Nanobody changes at the interface with a bacterial DUF2283 protein

Target, a bacterial DUF2283 domain-containing protein (possibly one domain of it): MEAIEYDYIEEADILEIFFERGEATGAVPVAEHVTLRFRREDGRPLSLILENFTYLVQAIEPGPRSFPLTREEWPPELEDSIIKMLTTPPVNQFLKVLTYQESPQAGQAIPIVYVTNSRRFEDILAPAA

Starting binder, a 115-residue nanobody (VHH): QVQLVESGGGLVQAGGSLRLSCAASGFTFDFSIMAWYRQAPGKEREWVAAILDGNSRPKYADSVKGRFTISRDNAKNTVYLQMNSLKPEDTAVYYCYVKDTGKYWGQGTQVTVSA

This is the structural model for those sequences.
Amino acid sequence: MEAIEYDYIEEADILEIFFERGEATGAVPVAEHVTLRFRREDGRPLSLILENFTYLVQAIEPGPRSFPLTREEWPPELEDSIIKMLTTPPVNQFLKVLTYQESPQAGQAIPIVYVTNSRRFEDILAPAA
Amino acid sequence: QVQLVESGGGLVQAGGSLRLSCAASGFTFDFSIMAWYRQAPGKEREWVAAILDGNSRPKYADSVKGRFTISRDNAKNTVYLQMNSLKPEDTAVYYCYVKDTGKYWGQGTQVTVSA
Repeated sequence: MEAIEYDYIEEADILEIFFERGEATGAVPVAEHVTLRFRREDGRPLSLILENFTYLVQAIEPGPRSFPLTREEWPPELEDSIIKMLTTPPVNQFLKVLTYQESPQAGQAIPIVYVTNSRRFEDILAPAA
Repeated sequence: QVQLVESGGGLVQAGGSLRLSCAASGFTFDFSIMAWYRQAPGKEREWVAAILDGNSRPKYADSVKGRFTISRDNAKNTVYLQMNSLKPEDTAVYYCYVKDTGKYWGQGTQVTVSA
């Protein structure tokens, strides 16, 4: 089954987004409230877990909340693979990774992420009622 | 094949404690969200607690916060529910739950709390 599937535990406000059936052999915290499950052997994303889901997708001004990537918690040998998964389909349909720099002259950039496409989540949360 | 087997239920007096266990097999335990639900006679099944792998805290229904503790032992492929300060309204069949390729439930274990 290649269609994206969802499992929402409403009372816990946890959404899991399944991209592909399979056995996860790795998981990492991408950011606070955001966990990626994947198959280490071929670098394929299997699911994305969003905690505090309604908070993460709440429309706010002037734009979506963003958070630093928690890269320090990743196995170093997997870092490139994880970044590739986060920045390509299907994961990048739900998360956008950006680079934050304090100023154009700053020497260091910090990767950040936000949850994207709130219209897609409206469909998930608004069953044919 | 995913299997979940609950144990540890029984009769206990109000104010007492029980520890439930859920032995899991047939999926990658270390990376799955595990949850406990309960169902009292004549009521709908209700969520009690969940525990995620990795960096997240366990989560609890308001009715059990401060009294119940969910934990996991990845070496034993087991999730636990420590239930303290039990009340008669905690009387229910307790079910272990996982979402993997589908939604899977254990057979349940009865907890009965007498006044």

The site spanned several target strands and the loop from R21 to A24, with nonpolar residues (I9, I14, F18, I49) among charged ones (D7, R37, E51). The binder's CDR1 lay along target residues 23 to 27, CDR2 faced P29 and E51, CDR3 reached D7 and F18, and framework W47 rested against I9, E11 and A12.

All structures and changes in binding described here were predicted, and none was measured. Numbering runs sequentially along each chain, without an antibody scheme. Changes are always in the binder, and each mutant was built on and compared with the best design so far.

The first mutant was F31T+S32E. Binder F31 had lain along target A24, T25, G26 and A27, its backbone hydrogen-bonded to R37, which S32 only grazed. The mutant was predicted to bind more weakly. It could not be placed reliably on the target, so its contacts offered no explanation.

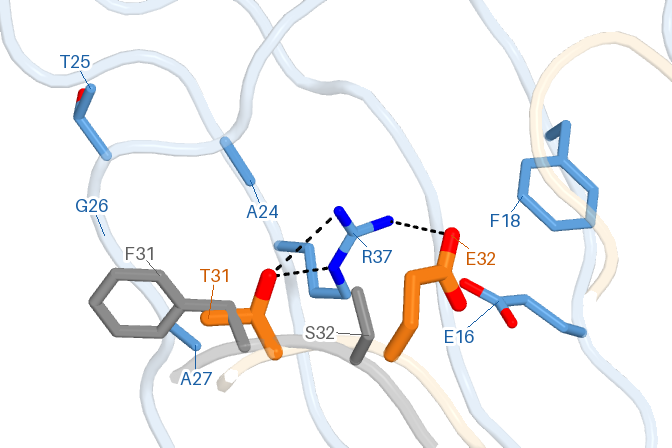
F31T+S32E near target A24 to A27 and R37, with old side chains gray, new ones orange and target residues blue. Dashes in these pictures mark polar contacts in a single prediction; the discussion ignores those that don't recur across predictions.

T28H+L52K changed a threonine that hydrogen-bonded to target E23 and the A24 backbone, and a leucine that leaned on target E51. Predicted affinity fell. H28 kept the A24 bond but lost the one to E23, while K52 touched target I49, hydrogen-bonded to T35 and formed a salt bridge with E51. Placing a charge against nonpolar I49 may have cost more than these bonds returned, though neither change was tested alone.

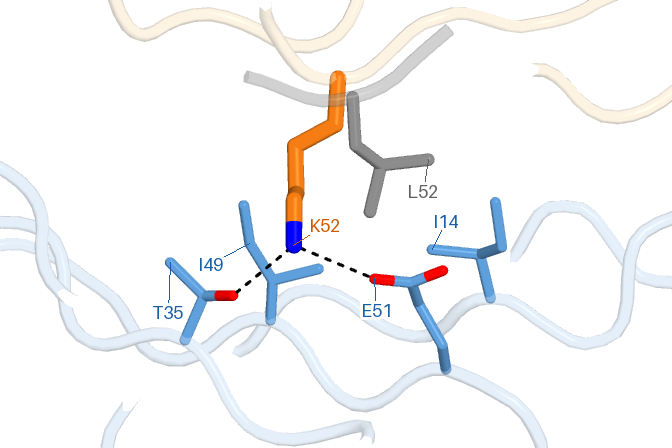
L52K with target I14, T35, I49 and E51.

S32M+L52M put methionines in place of the serine skimming target R37 and the leucine beside E51. Predicted binding was essentially unchanged. M32 still hardly reached R37, M52 added contact with target I49, and binder T28 lost its bond to the A24 backbone. Position 52 evidently accepted a flexible nonpolar chain.

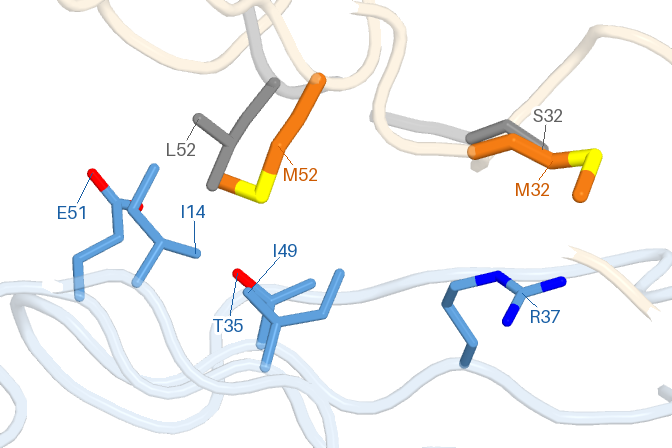
L52M+S32M with target I14, T35, R37, I49 and E51.

D53N removed the charge from a CDR2 residue that just brushed target A27. It scored about level with the starting design. N53 made no lasting contact, which suggested a peripheral position. Elsewhere, binder D100 gained a salt bridge with target R37 and T101 met target G22, without a net benefit.

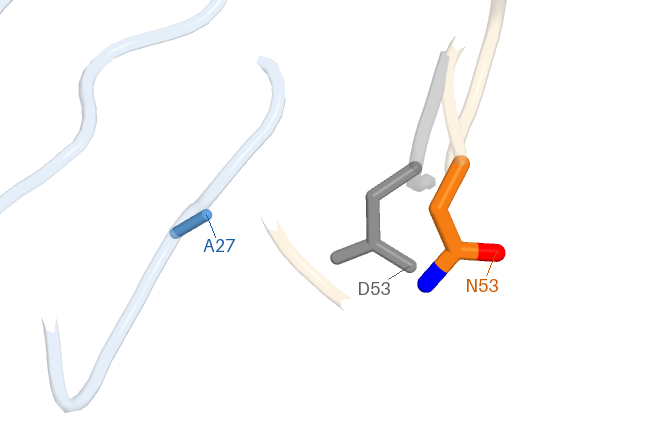
D53N beside target A27.

In I33F+Y97S, the old isoleucine had sat against target I49 and the tyrosine had hydrogen-bonded to target D7. The pair made little difference to predicted affinity. F33 spread across target I9, I14 and I49, a nonpolar patch suited to a ring, while S97 lost touch with the target. Broader packing may have offset the missing bond, but several other contacts also shifted.

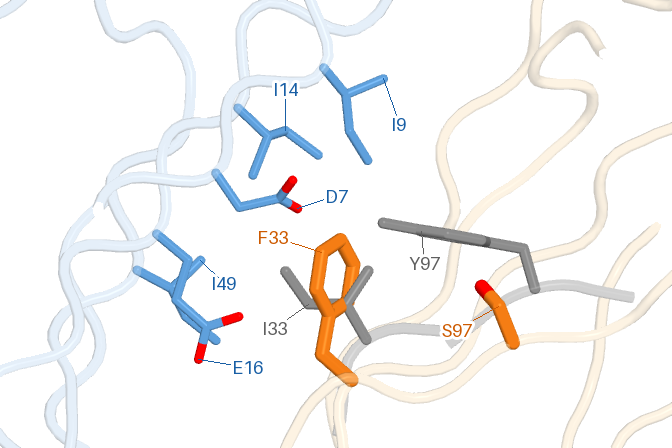
I33F+Y97S with target D7, I9, I14, E16 and I49.

S32E alone put an acid where serine had made only glancing contact with target R37. It was predicted to destabilize the complex. E32 did form a salt bridge with R37, but binder T28 lost its bond to the target A24 backbone and S56 its bond to E51. An exposed ion pair often returns little once both charges have shed water, which may have applied here.

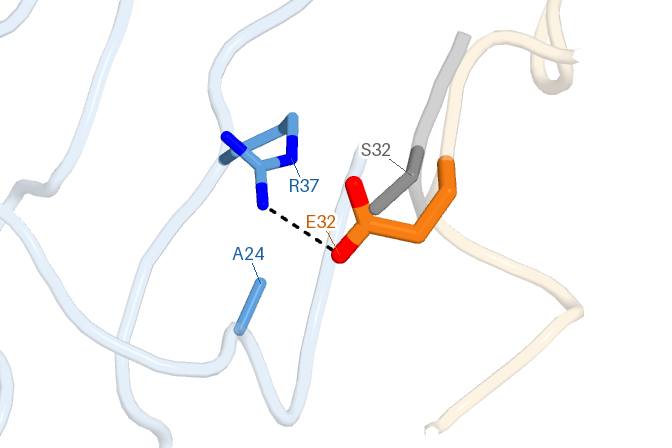
S32E with target A24 and R37.

F31T+L52G shrank both the ring lying along target A24 to A27 and the leucine next to E51. Predicted binding held about steady. T31 touched target A27 and hydrogen-bonded to R37, G52 made no stable contact, and binder I33 and K59 gained contacts with target I14 and A12, respectively. These may have compensated for the lost bulk. Threonine at 31 was thus tolerable in this setting, hinting that S32E had contributed to the first mutant's predicted loss.

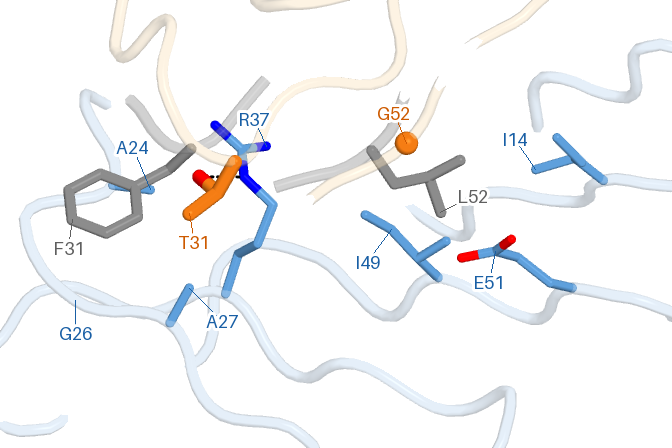
F31T+L52G with target I14, A24, G26, A27, R37, I49 and E51.

F31S+S56Y replaced that same ring, along with a serine hydrogen-bonded to target E51. The mutant scored below the best design so far. Its position on the target was too uncertain to interpret, and the loss could not be assigned to either change.

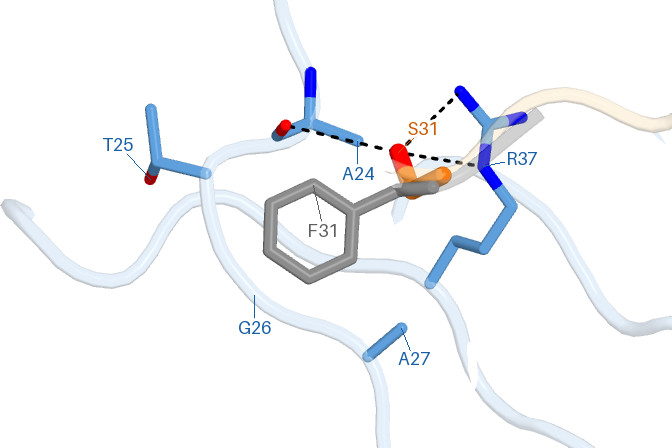
F31S with target A24 to A27 and R37.

F31H offered target A24 to A27 a smaller, more polar ring. There was no clear predicted gain or loss. H31 still covered target T25, G26 and A27 and kept the backbone bond to R37. A flat ring probably fitted well over a stretch with such small side chains.

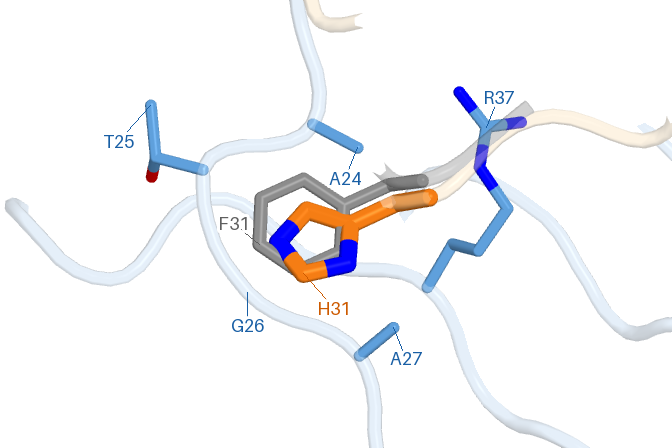
F31H with target A24 to A27 and R37.

F31Y+K99L added a hydroxyl to the ring over target A24 to A27 and replaced a lysine lying against target D7 and F18. The result was a predicted loss. Y31 reproduced the phenylalanine's contacts, whereas L99 left F18 and touched D7 and I9. A purely nonpolar group beside the D7 carboxylate was the likelier cause, although it was not isolated.

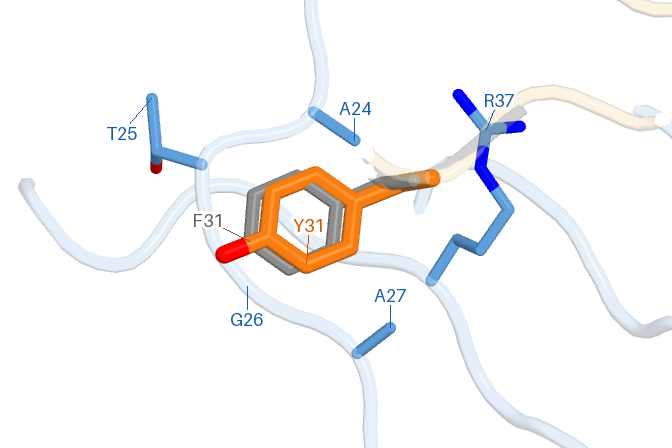
F31Y with target A24 to A27 and R37.

T28N exchanged the threonine bonded to target E23 and the A24 backbone for another small polar residue. Predicted affinity barely moved. N28 touched E23 but made neither hydrogen bond, and binder S56 lost its bond to target E51, so these bonds apparently contributed little.

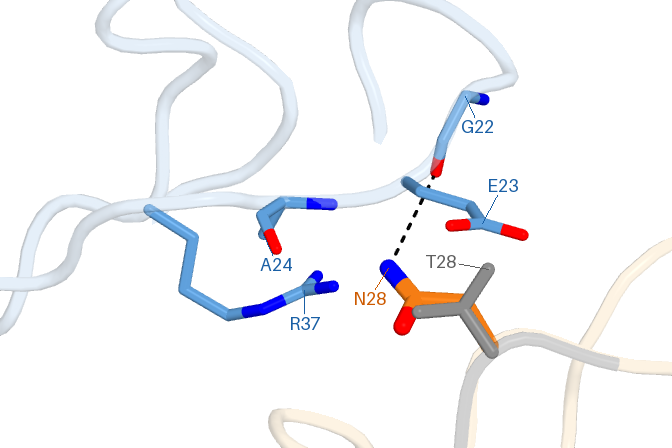
T28N with target G22, E23, A24 and R37, the old binder overlaid on the new pose.

K99S shortened the CDR3 side chain that rested on target D7 and F18. This mutant was predicted to bind more tightly and became the best design so far. S99 kept both contacts and hydrogen-bonded to target D7 and R21. A hydroxyl can donate to an acid and accept from an arginine, which probably suited this spot better than lysine or leucine. Binder D100 also paired with target R37 and T101 met G22, though both contacts had appeared with D53N to no advantage.

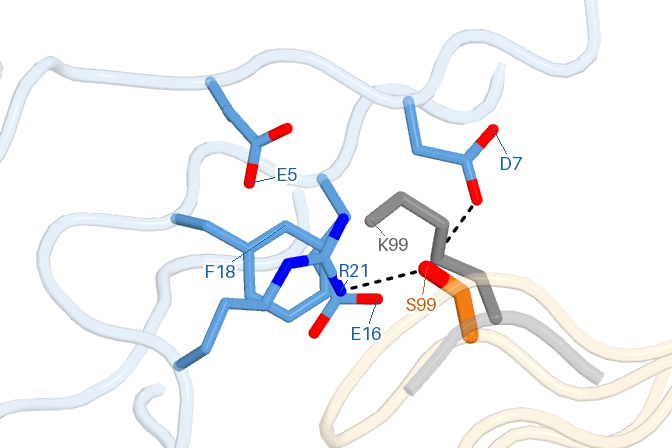
K99S with target E5, D7, E16, F18 and R21.

D100S, made with K99S in place, removed an aspartate that formed a salt bridge with target R37 and a backbone hydrogen bond to R21. It lowered predicted affinity. S100 kept the backbone bond and only the salt bridge disappeared, suggesting that this ion pair mattered in the K99S setting.

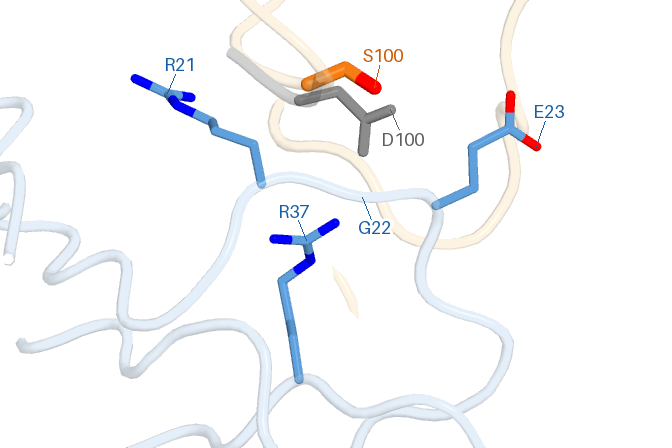
D100S with target R21, G22, E23 and R37.

G26Y+G102E added side chains at two binder glycines, G26 at the fringe of target E23 and G102 at the fringe of R21. The pair scored below the K99S design. Neither new residue made a persistent contact, so the interface did not explain the loss. Glycine permits backbone angles that other residues resist, and either loop may have needed that freedom.

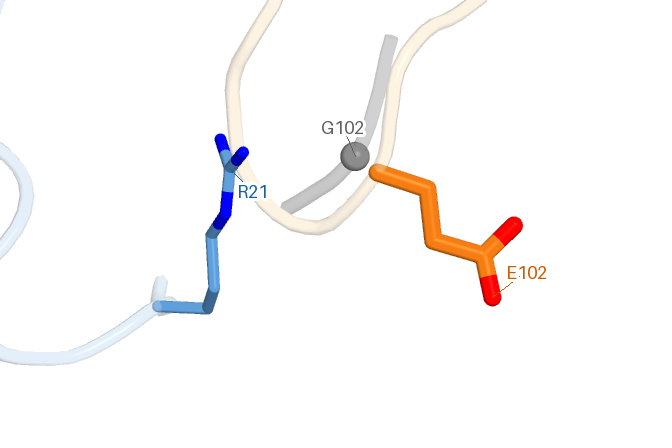
G102E beside target R21.

G26F+G102R tried a different ring and the opposite charge at the same glycines, on the edges of target E23 and R21. Binding was predicted to be weaker. F26 found no steady partner, and R102 brought its positive charge close to target R21, while binder I33 and S99 gained contacts with E16. Repulsion may have contributed, but the loss of a glycine would better account for both mutants.

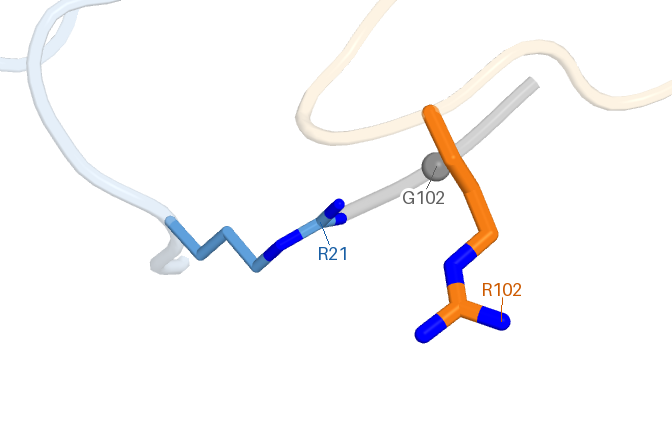
G102R beside target R21.

L52I+G54P changed two CDR2 residues: the leucine, by then touching target I49 and E51, and a glycine with no regular target contact. The pair was predicted to stabilize the complex and was carried forward with K99S. I52 reached target I14 as well as I49 and E51, P54 settled against V28, and binder R57 gained a hydrogen bond to T35. Extra nonpolar contact and a loop stiffened by proline were plausible reasons, but the two changes were not separated.

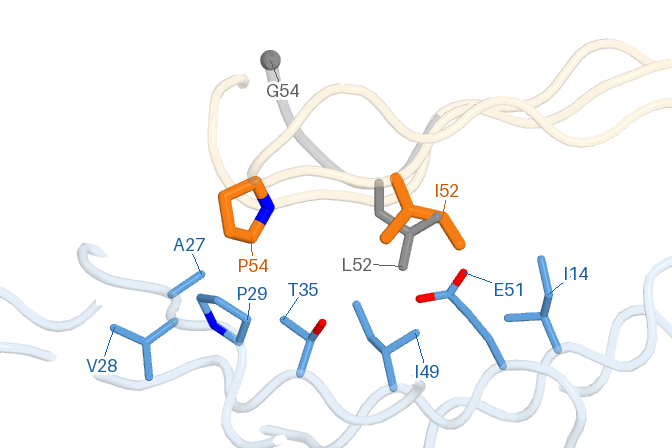
L52I+G54P with target I14, A27, V28, P29, T35, I49 and E51.

T101D+G102R altered the threonine resting on target G22 and the glycine that grazed R21. Predicted affinity fell sharply against the K99S+L52I+G54P design. D101 stayed on G22 and R102 made no sustained contact. Binder S99 lost its contact with target F18 and its bond to R21, suggesting that CDR3 had been unseated.

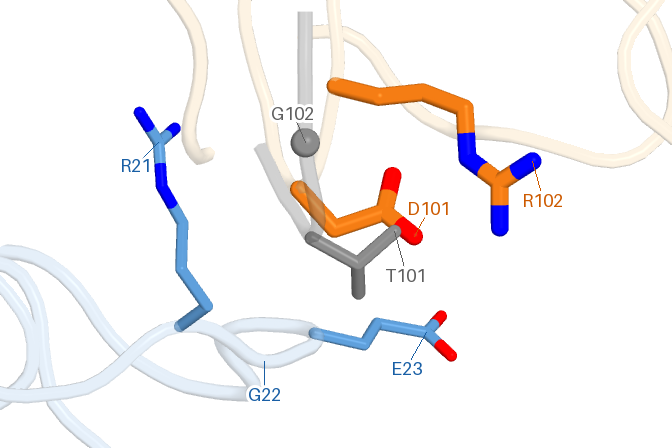
T101D+G102R with target R21, G22 and E23.

T101D by itself replaced the threonine against target G22 and left the neighboring glycine intact. It gave a large predicted loss, so this change sufficed without G102R. D101 gained a backbone bond to target R21, but binder S99 again left F18, R57 lost its bond to T35, and K59 lost its salt bridge with E51. A carboxylate pressed against the loop, near acidic target E23, may have shifted the binder.

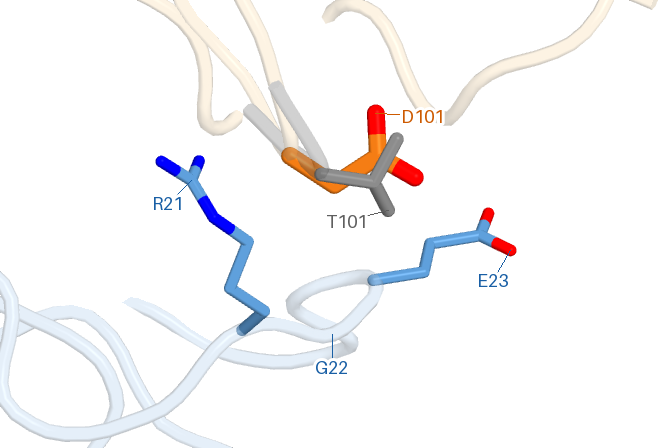
T101D with target R21, G22 and E23.

The best design overall was L52I+G54P+K99S. It scored far above the starting binder, and its predicted interface carried moderate confidence.

Final binder: QVQLVESGGGLVQAGGSLRLSCAASGFTFDFSIMAWYRQAPGKEREWVAAIIDPNSRPKYADSVKGRFTISRDNAKNTVYLQMNSLKPEDTAVYYCYVSDTGKYWGQGTQVTVSA

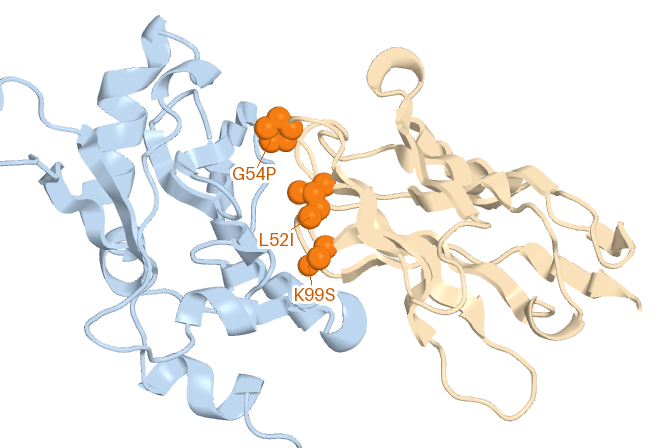
The whole final complex, with the target pale blue, the binder pale orange and side chains that differ from the start as orange spheres.

Against this target, the predictions favored a CDR3 with a small hydroxyl side chain at 99 bridging target D7 and R21, an aspartate at 100 paired with R37, and an uncharged threonine at 101 against G22. In CDR2 they favored isoleucine at 52, on target I14 and I49, together with proline at 54, on V28. Binder I33 and W47 supplied further nonpolar contact, R57 and K59 paired with target E51, and Y97 bonded to D7, though none was tested alone. Position 31 accepted phenylalanine or histidine over target T25 to A27, and asparagine was tolerated at 28 and 53.

The predictions argued most strongly against aspartate at binder position 101. They also disfavored glutamate at 32, removing the acid at 100, and replacing binder G26 and G102 together with larger residues. Lysine at 52 and leucine at 99 were suspect only from paired changes. A new salt bridge was no guarantee of a predicted gain, and the favored changes all brought in compact, uncharged side chains that fitted the target residues next to them.